Designing a nanobody against the septum formation inhibitor Maf

The target was the septum formation inhibitor Maf, from Alphaproteobacteria.

Target sequence: MGQADRDFDSLGPENVRNINTQYGAGRTGTLSDGTRVTVRPGSSDGRPTLEMRNPTSNRGTEIRYDP

Starting nanobody, numbered sequentially along the chain: QVKLEESGGGLVQAGRSLRLSCAASEHISSFYLLGWFRQAPGKERESVAVIFNLFGGESYADSVKGRFTISRDNAKKTLYLQMNSLKPEDTAVYYCAAIKDRPRVSFSWGQGTQVTVSS

The two are predicted to dock like this:
Amino acid sequence: MGQADRDFDSLGPENVRNINTQYGAGRTGTLSDGTRVTVRPGSSDGRPTLEMRNPTSNRGTEIRYDP
Amino acid sequence: QVKLEESGGGLVQAGRSLRLSCAASEHISSFYLLGWFRQAPGKERESVAVIFNLFGGESYADSVKGRFTISRDNAKKTLYLQMNSLKPEDTAVYYCAAIKDRPRVSFSWGQGTQVTVSS
Repeated sequence: MGQADRDFDSLGPENVRNINTQYGAGRTGTLSDGTRVTVRPGSSDGRPTLEMRNPTSNRGTEIRYDP
Repeated sequence: QVKLEESGGGLVQAGRSLRLSCAASEHISSFYLLGWFRQAPGKERESVAVIFNLFGGESYADSVKGRFTISRDNAKKTLYLQMNSLKPEDTAVYYCAAIKDRPRVSFSWGQGTQVTVSS
């Protein structure tokens, strides 16, 4: 979670909240362009994951970090 | 690590245009995300414009919609931000950011370029 947390913070998200996901505890926030950003554990392998999602298209990417 | 170098900043009058460039040390066509962010003195960094490479599409902060256009030239490994109808409120250090997935995930920031808009 270390580098993924730092990258999440570096994006400058607003309205940051702690969340519970089916993969564990994480954080979510919103960038000024509307992009939703979430940092959480990965799905099947527990790898830290940074998710970025366009709120209009509801499309996004998941970026999986090395432990 | 991907190196990013911004250029094209400067002092311009309100209402004028400026184009920022961000040169990458690697091909940018396969990056997950490319974007421009800015930070004014005493304020938090904010996203200005973002390109989502895998699914397409661009997003813009409401404060810049209709005035700024993000684009890229894959052959030149360069990300651009065309800034039209500049306002004093656009004054900030502008940073480019890139996230790539190969050979492993990396998240890179440039050093920034200053844009100052005078009234």

Nothing was measured at the bench; every structure and every effect on binding is a model's prediction.

We began with Y32R/V50K, which was predicted to be neutral for affinity. In CDR2, Val50 had rested against the target's Asp33, and lysine formed a salt bridge there and a hydrogen bond to target Thr35. In CDR1, Arg32 met target Ile63 as tyrosine had. But the binder's Ser47 lost hydrogen bonds to target Ser32, perhaps cancelling the gain. The starting design remained the running best.

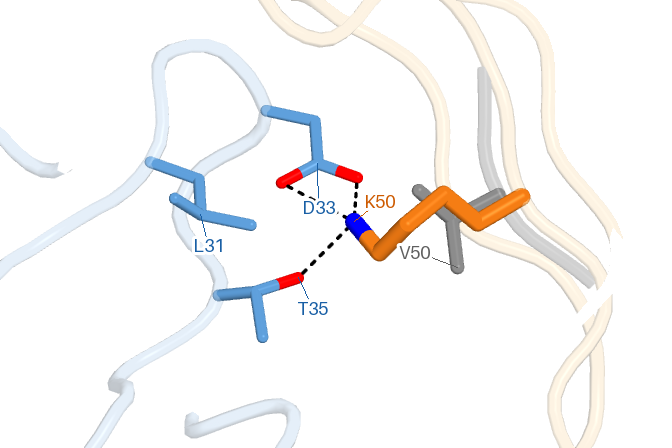
V50K beside target Leu31, Asp33 and Thr35, with the old side chain gray, the new one orange and target residues blue. Only one of the repeated predictions is pictured each time, with dashes for its possible hydrogen bonds; a bond that most other predictions lack is treated as absent in the text.

The model suggested that Y32P/L33M raised affinity, and both mutations were carried forward. Where tyrosine had met only the target's Ile63, proline reached Thr61 too, while methionine kept leucine's contact with target Met52. Proline may have steadied CDR1 against this strand, though the credit belongs to the pair.

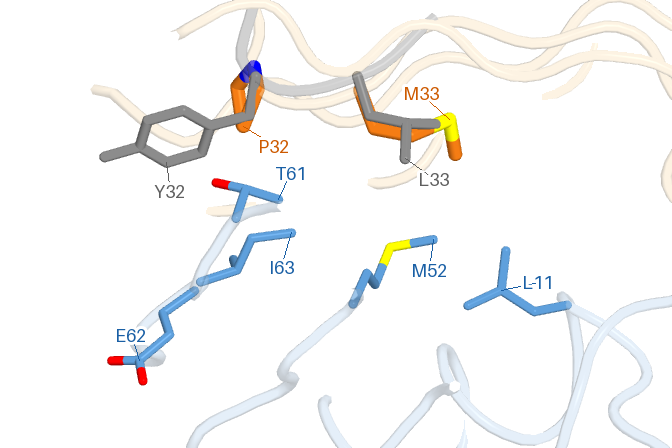
Y32P/L33M near target Met52, Thr61 and Ile63.

With R104K/F107K in CDR3, binding was expected to weaken sharply. Arg104 had formed a salt bridge with the target's Asp66, and Phe107 had lain against its Asp7, Ser10 and Leu11. The model could not place this candidate reliably. Lysine preserves arginine's charge but replaces phenylalanine poorly beside a leucine, so I suspect the lost ring mattered more.

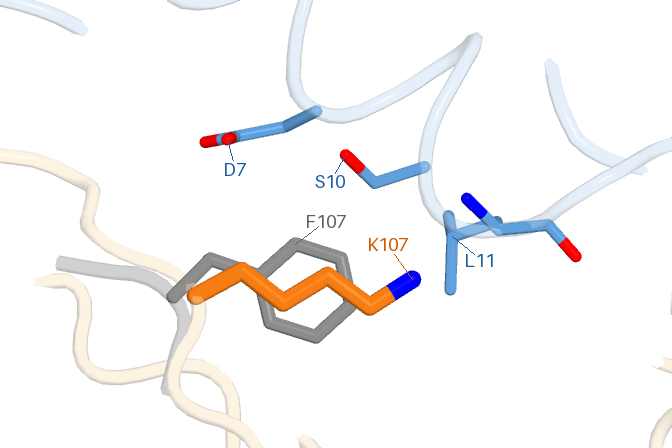
F107K overlaid on the earlier design's pose, beside target Asp7, Ser10 and Leu11.

In the prediction, I99M performed far worse than the running best. This CDR3 residue kept its contact with the target's Ile63 and added Leu50, but across the interface the binder's Phe55 lost a backbone hydrogen bond to target Arg59. A longer, more flexible side chain may have shifted the fit.

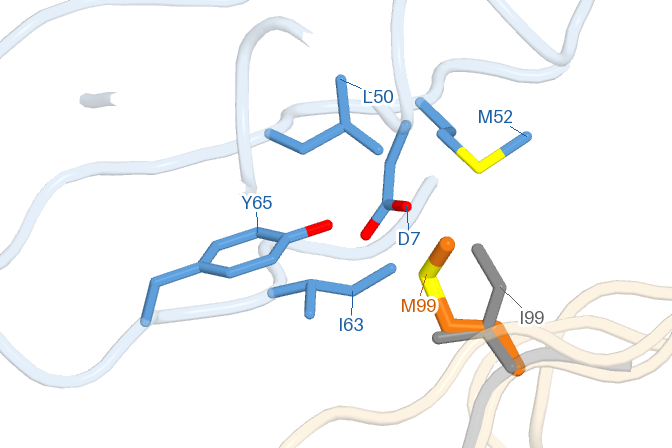
I99M among target Leu50, Met52 and Ile63.

The computed verdict on F55Q/G57Y was a large setback. In CDR2, Phe55 had leaned on and hydrogen-bonded to the target's Arg59; glutamine turned to Gly60 and Thr61 instead. Tyrosine reached target Asn54 and Arg59, where glycine had only grazed Arg59. Meanwhile, the binder's Val50 and Ser59 lost their packing against target Asp33, suggesting that the new contacts came at the expense of the loop's seating.

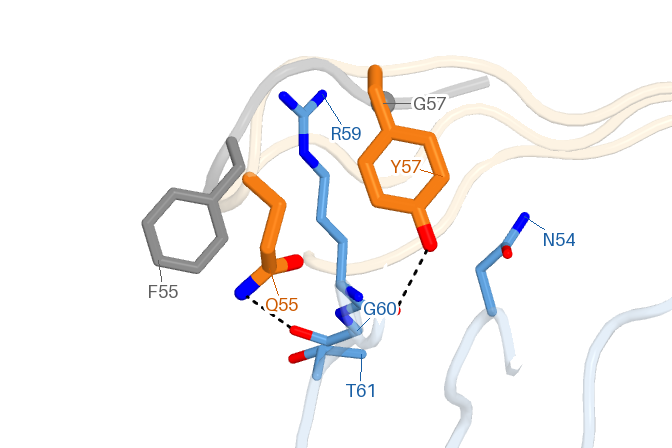
F55Q/G57Y near target Asn54, Arg59, Gly60 and Thr61.

The I99E/F107I candidate was predicted to bind much less tightly, and no dependable complex emerged. It put a charge where Ile99 had met the target's greasy Ile63, and removed the ring beside target Leu11. Either could have been costly.

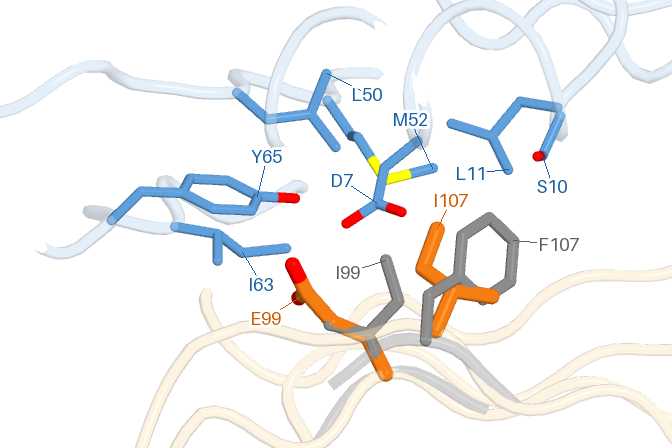
I99E/F107I overlaid on the earlier design's pose, near target Leu11, Leu50 and Ile63.

I99T/F107I was modelled as strongly reducing affinity, again without a reliable placement. Threonine is uncharged and branched like isoleucine, so charge alone could not explain both results. The shared loss of Phe107 might, as might the loss of Ile99's nonpolar surface.

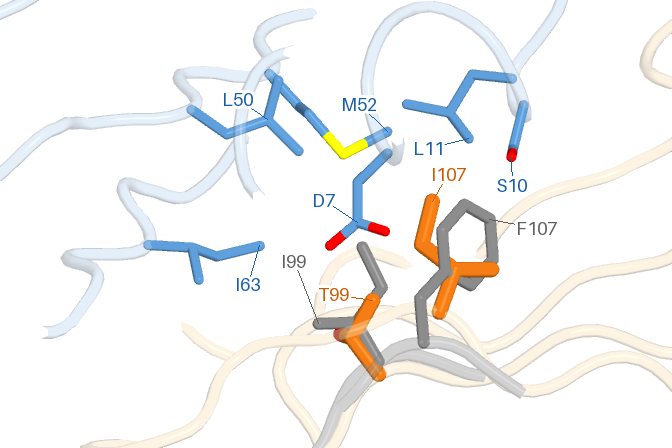
I99T/F107I overlaid on the earlier design's pose, near target Leu11, Met52 and Ile63.

The model suggested that F52E left affinity higher than before, and it joined the running best. This CDR2 phenylalanine had covered the target's Thr35, Met52 and Gly60; glutamate instead lay against target Asn54 and hydrogen-bonded to its backbone. Nearby, the binder's Glu58 gained a backbone hydrogen bond to that asparagine, and its Ser59 reached target Thr35 and Pro55. Removing the ring may have let the loop settle.

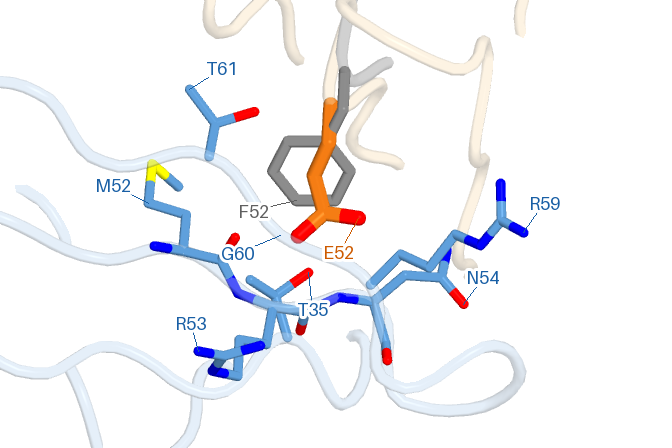
F52E near target Thr35, Met52, Asn54 and Gly60.

Introducing V50Y/V105F was expected to weaken binding greatly. Val50 had sat against the target's Asp33, and Val105, in CDR3, against its Ile63 and Tyr65. Large rings may have crowded either site, but the model found no convincing arrangement to inspect.

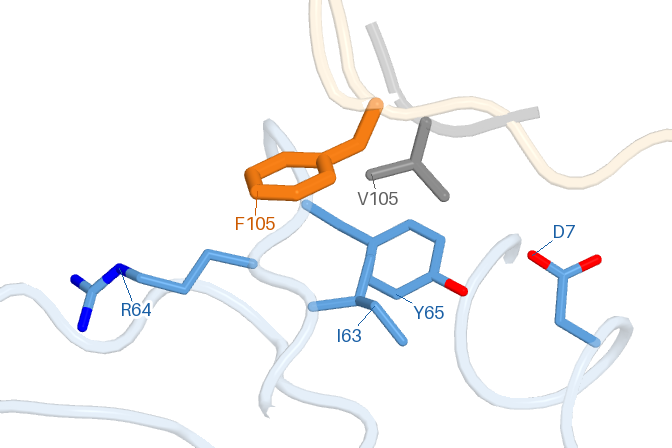
V105F beside target Ile63, Arg64 and Tyr65.

By computation, E52R/L54I fared far worse than the running best, and its position on the target was uncertain. The binder's Leu54 had made no lasting contact, whereas Glu52 had bonded to the target's Asn54. Arginine brought length and positive charge near target Arg53 and Arg59, a plausible mismatch.

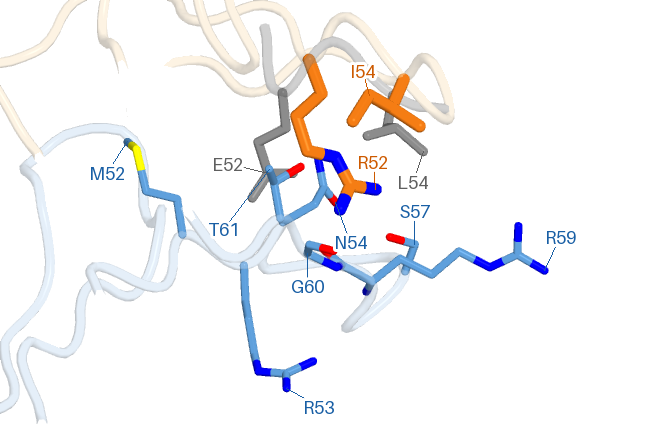
E52R/L54I overlaid on the earlier design's pose, near target Arg53, Asn54 and Arg59.

E52F/E58T came out as a major predicted setback. The restored ring returned to the target's Thr35 and Met52 but gave up glutamate's hydrogen bond, and the binder's Ser59 left target Pro55. Thr58 kept the backbone bond to target Asn54. Undoing F52E probably contributed, though threonine's share was not isolated.

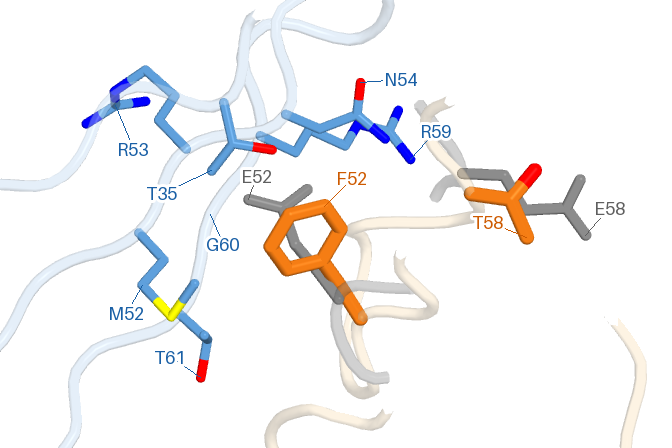
E52F/E58T near target Thr35, Met52 and Asn54.

The model expected L54S/V105P to hold the target far less tightly. Serine gave a previously unengaged position a hydrogen bond to the target's Thr61, and proline added target Arg64 to valine's contacts, although the binder's Glu52 stopped packing against target Asn54. The contacts hardly explained the drop; proline may have strained the CDR3 backbone.

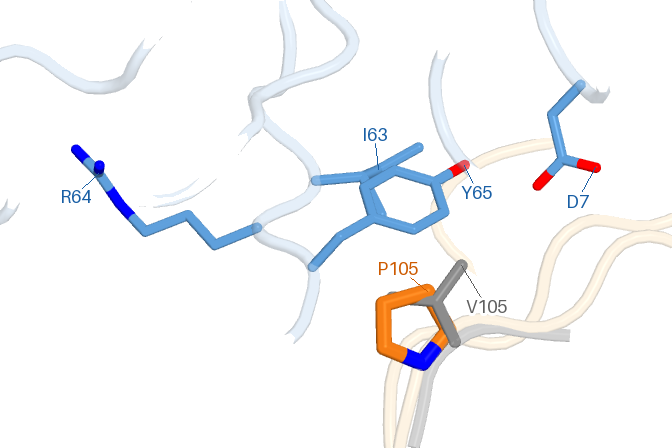
V105P beside target Ile63, Arg64 and Tyr65.

G57S/S59T lowered predicted affinity considerably. Ser59 had hydrogen-bonded to the target's Asp33 and Thr35 and rested on its Pro55; threonine merely brushed them. Ser57, like glycine, only skimmed target Asn54, and the binder's Glu58 lost its backbone bond there. This stretch of CDR2 seemed to have little room for extra atoms.

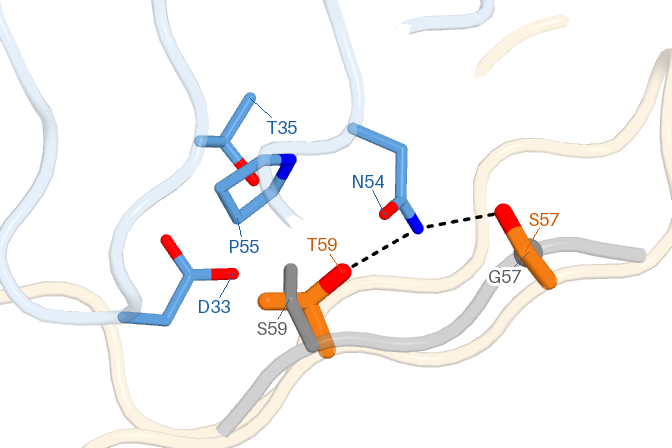
G57S/S59T near target Asp33, Thr35, Asn54 and Pro55.

The model suggested that V105I left affinity much lower than before. Isoleucine kept valine's contacts with the target's Ile63 and Tyr65 and added Arg64, so no lost contact accounted for it. One extra carbon may have been too much for a close fit.

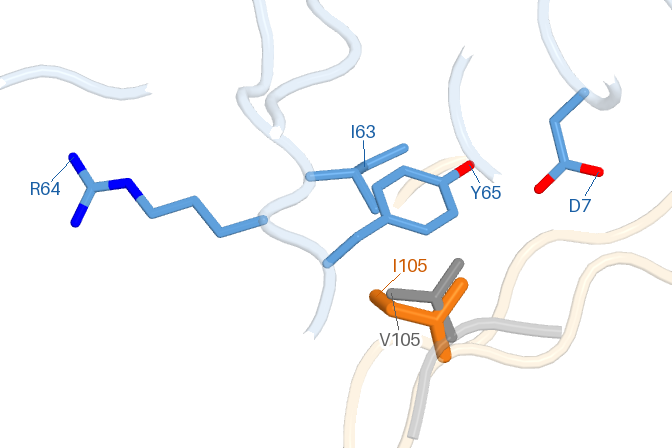
V105I beside target Ile63, Arg64 and Tyr65.

With M33F/E52F, binding was expected to stay about the same, and the running best stood. Phe33 kept methionine's contact with the target's Met52 and reached its Leu11. Phe52 traded glutamate's hydrogen bond for broad contact from target Thr35 to Thr61, while the binder's Ser59 lost target Thr35 and Pro55. Added nonpolar packing may have offset those losses.

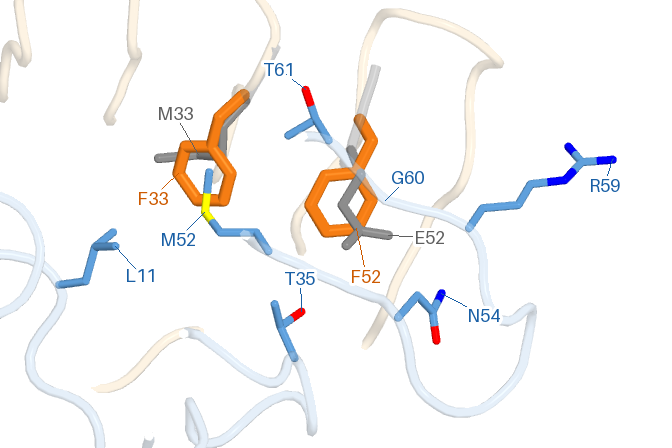
M33F/E52F near target Leu11, Thr35, Met52 and Thr61.

In the prediction, E52L/L54I performed better than the running best, and both mutations were kept. Leucine exchanged glutamate's bond to the target's Asn54 for packing against its Met52 and Arg53. The binder's Gly56 gained a backbone bond to that asparagine, and its Pro32 regained target Thr61. Ile54, like leucine before it, made no lasting contact, though an indirect effect was possible. Since glutamate and leucine both appeared in improved candidates, moderate size may have mattered more than negative charge at binder position 52.

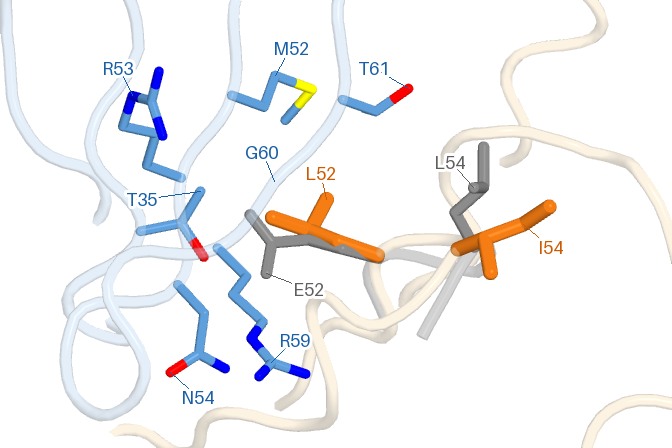
E52L/L54I near target Met52, Arg53 and Asn54.

That candidate was the overall best, carrying Y32P/L33M/F52L/L54I. It was predicted to bind far better than the starting design, and the model was confident in its interface.

Final sequence: QVKLEESGGGLVQAGRSLRLSCAASEHISSFPMLGWFRQAPGKERESVAVILNIFGGESYADSVKGRFTISRDNAKKTLYLQMNSLKPEDTAVYYCAAIKDRPRVSFSWGQGTQVTVSS

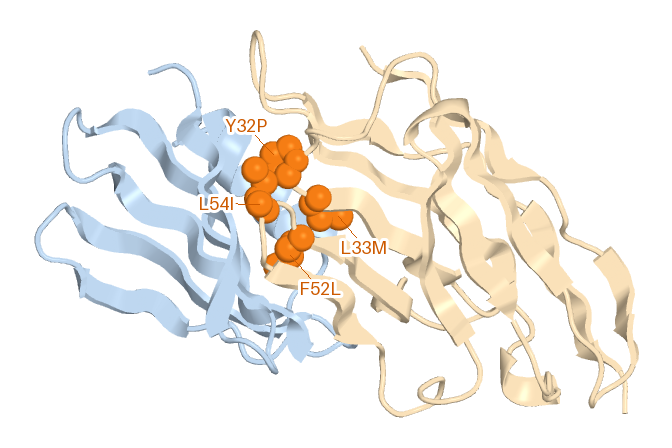
The final complex, with the target pale blue, the binder pale orange and side chains that differ from the start as orange spheres.

So what did this target want? The predictions favored closely fitted nonpolar side chains on its strands: binder Pro32 against target Thr61 and Ile63, Met33 and a medium-sized Leu52 against target Met52, Ile99 against target Ile63, and Val105 against target Ile63 and Tyr65. They favored keeping the aromatic Phe107 on the target's helix, beside framework Phe37 at target Leu11, although neither was changed alone. The polar edge suited small residues and backbone bonds: binder Ser47 to target Ser32 and Asp33, Ser59 to target Asp33 and Thr35, and Gly56 and Glu58 to target Asn54.

The predictions argued most directly against lengthening the binder's Ile99 or Val105. Paired mutations also cautioned against replacing its Phe107, enlarging Gly57 or Ser59, or putting arginine at position 52. Extra contacts often accompanied weaker predicted binding, so each was worth judging by what it displaced.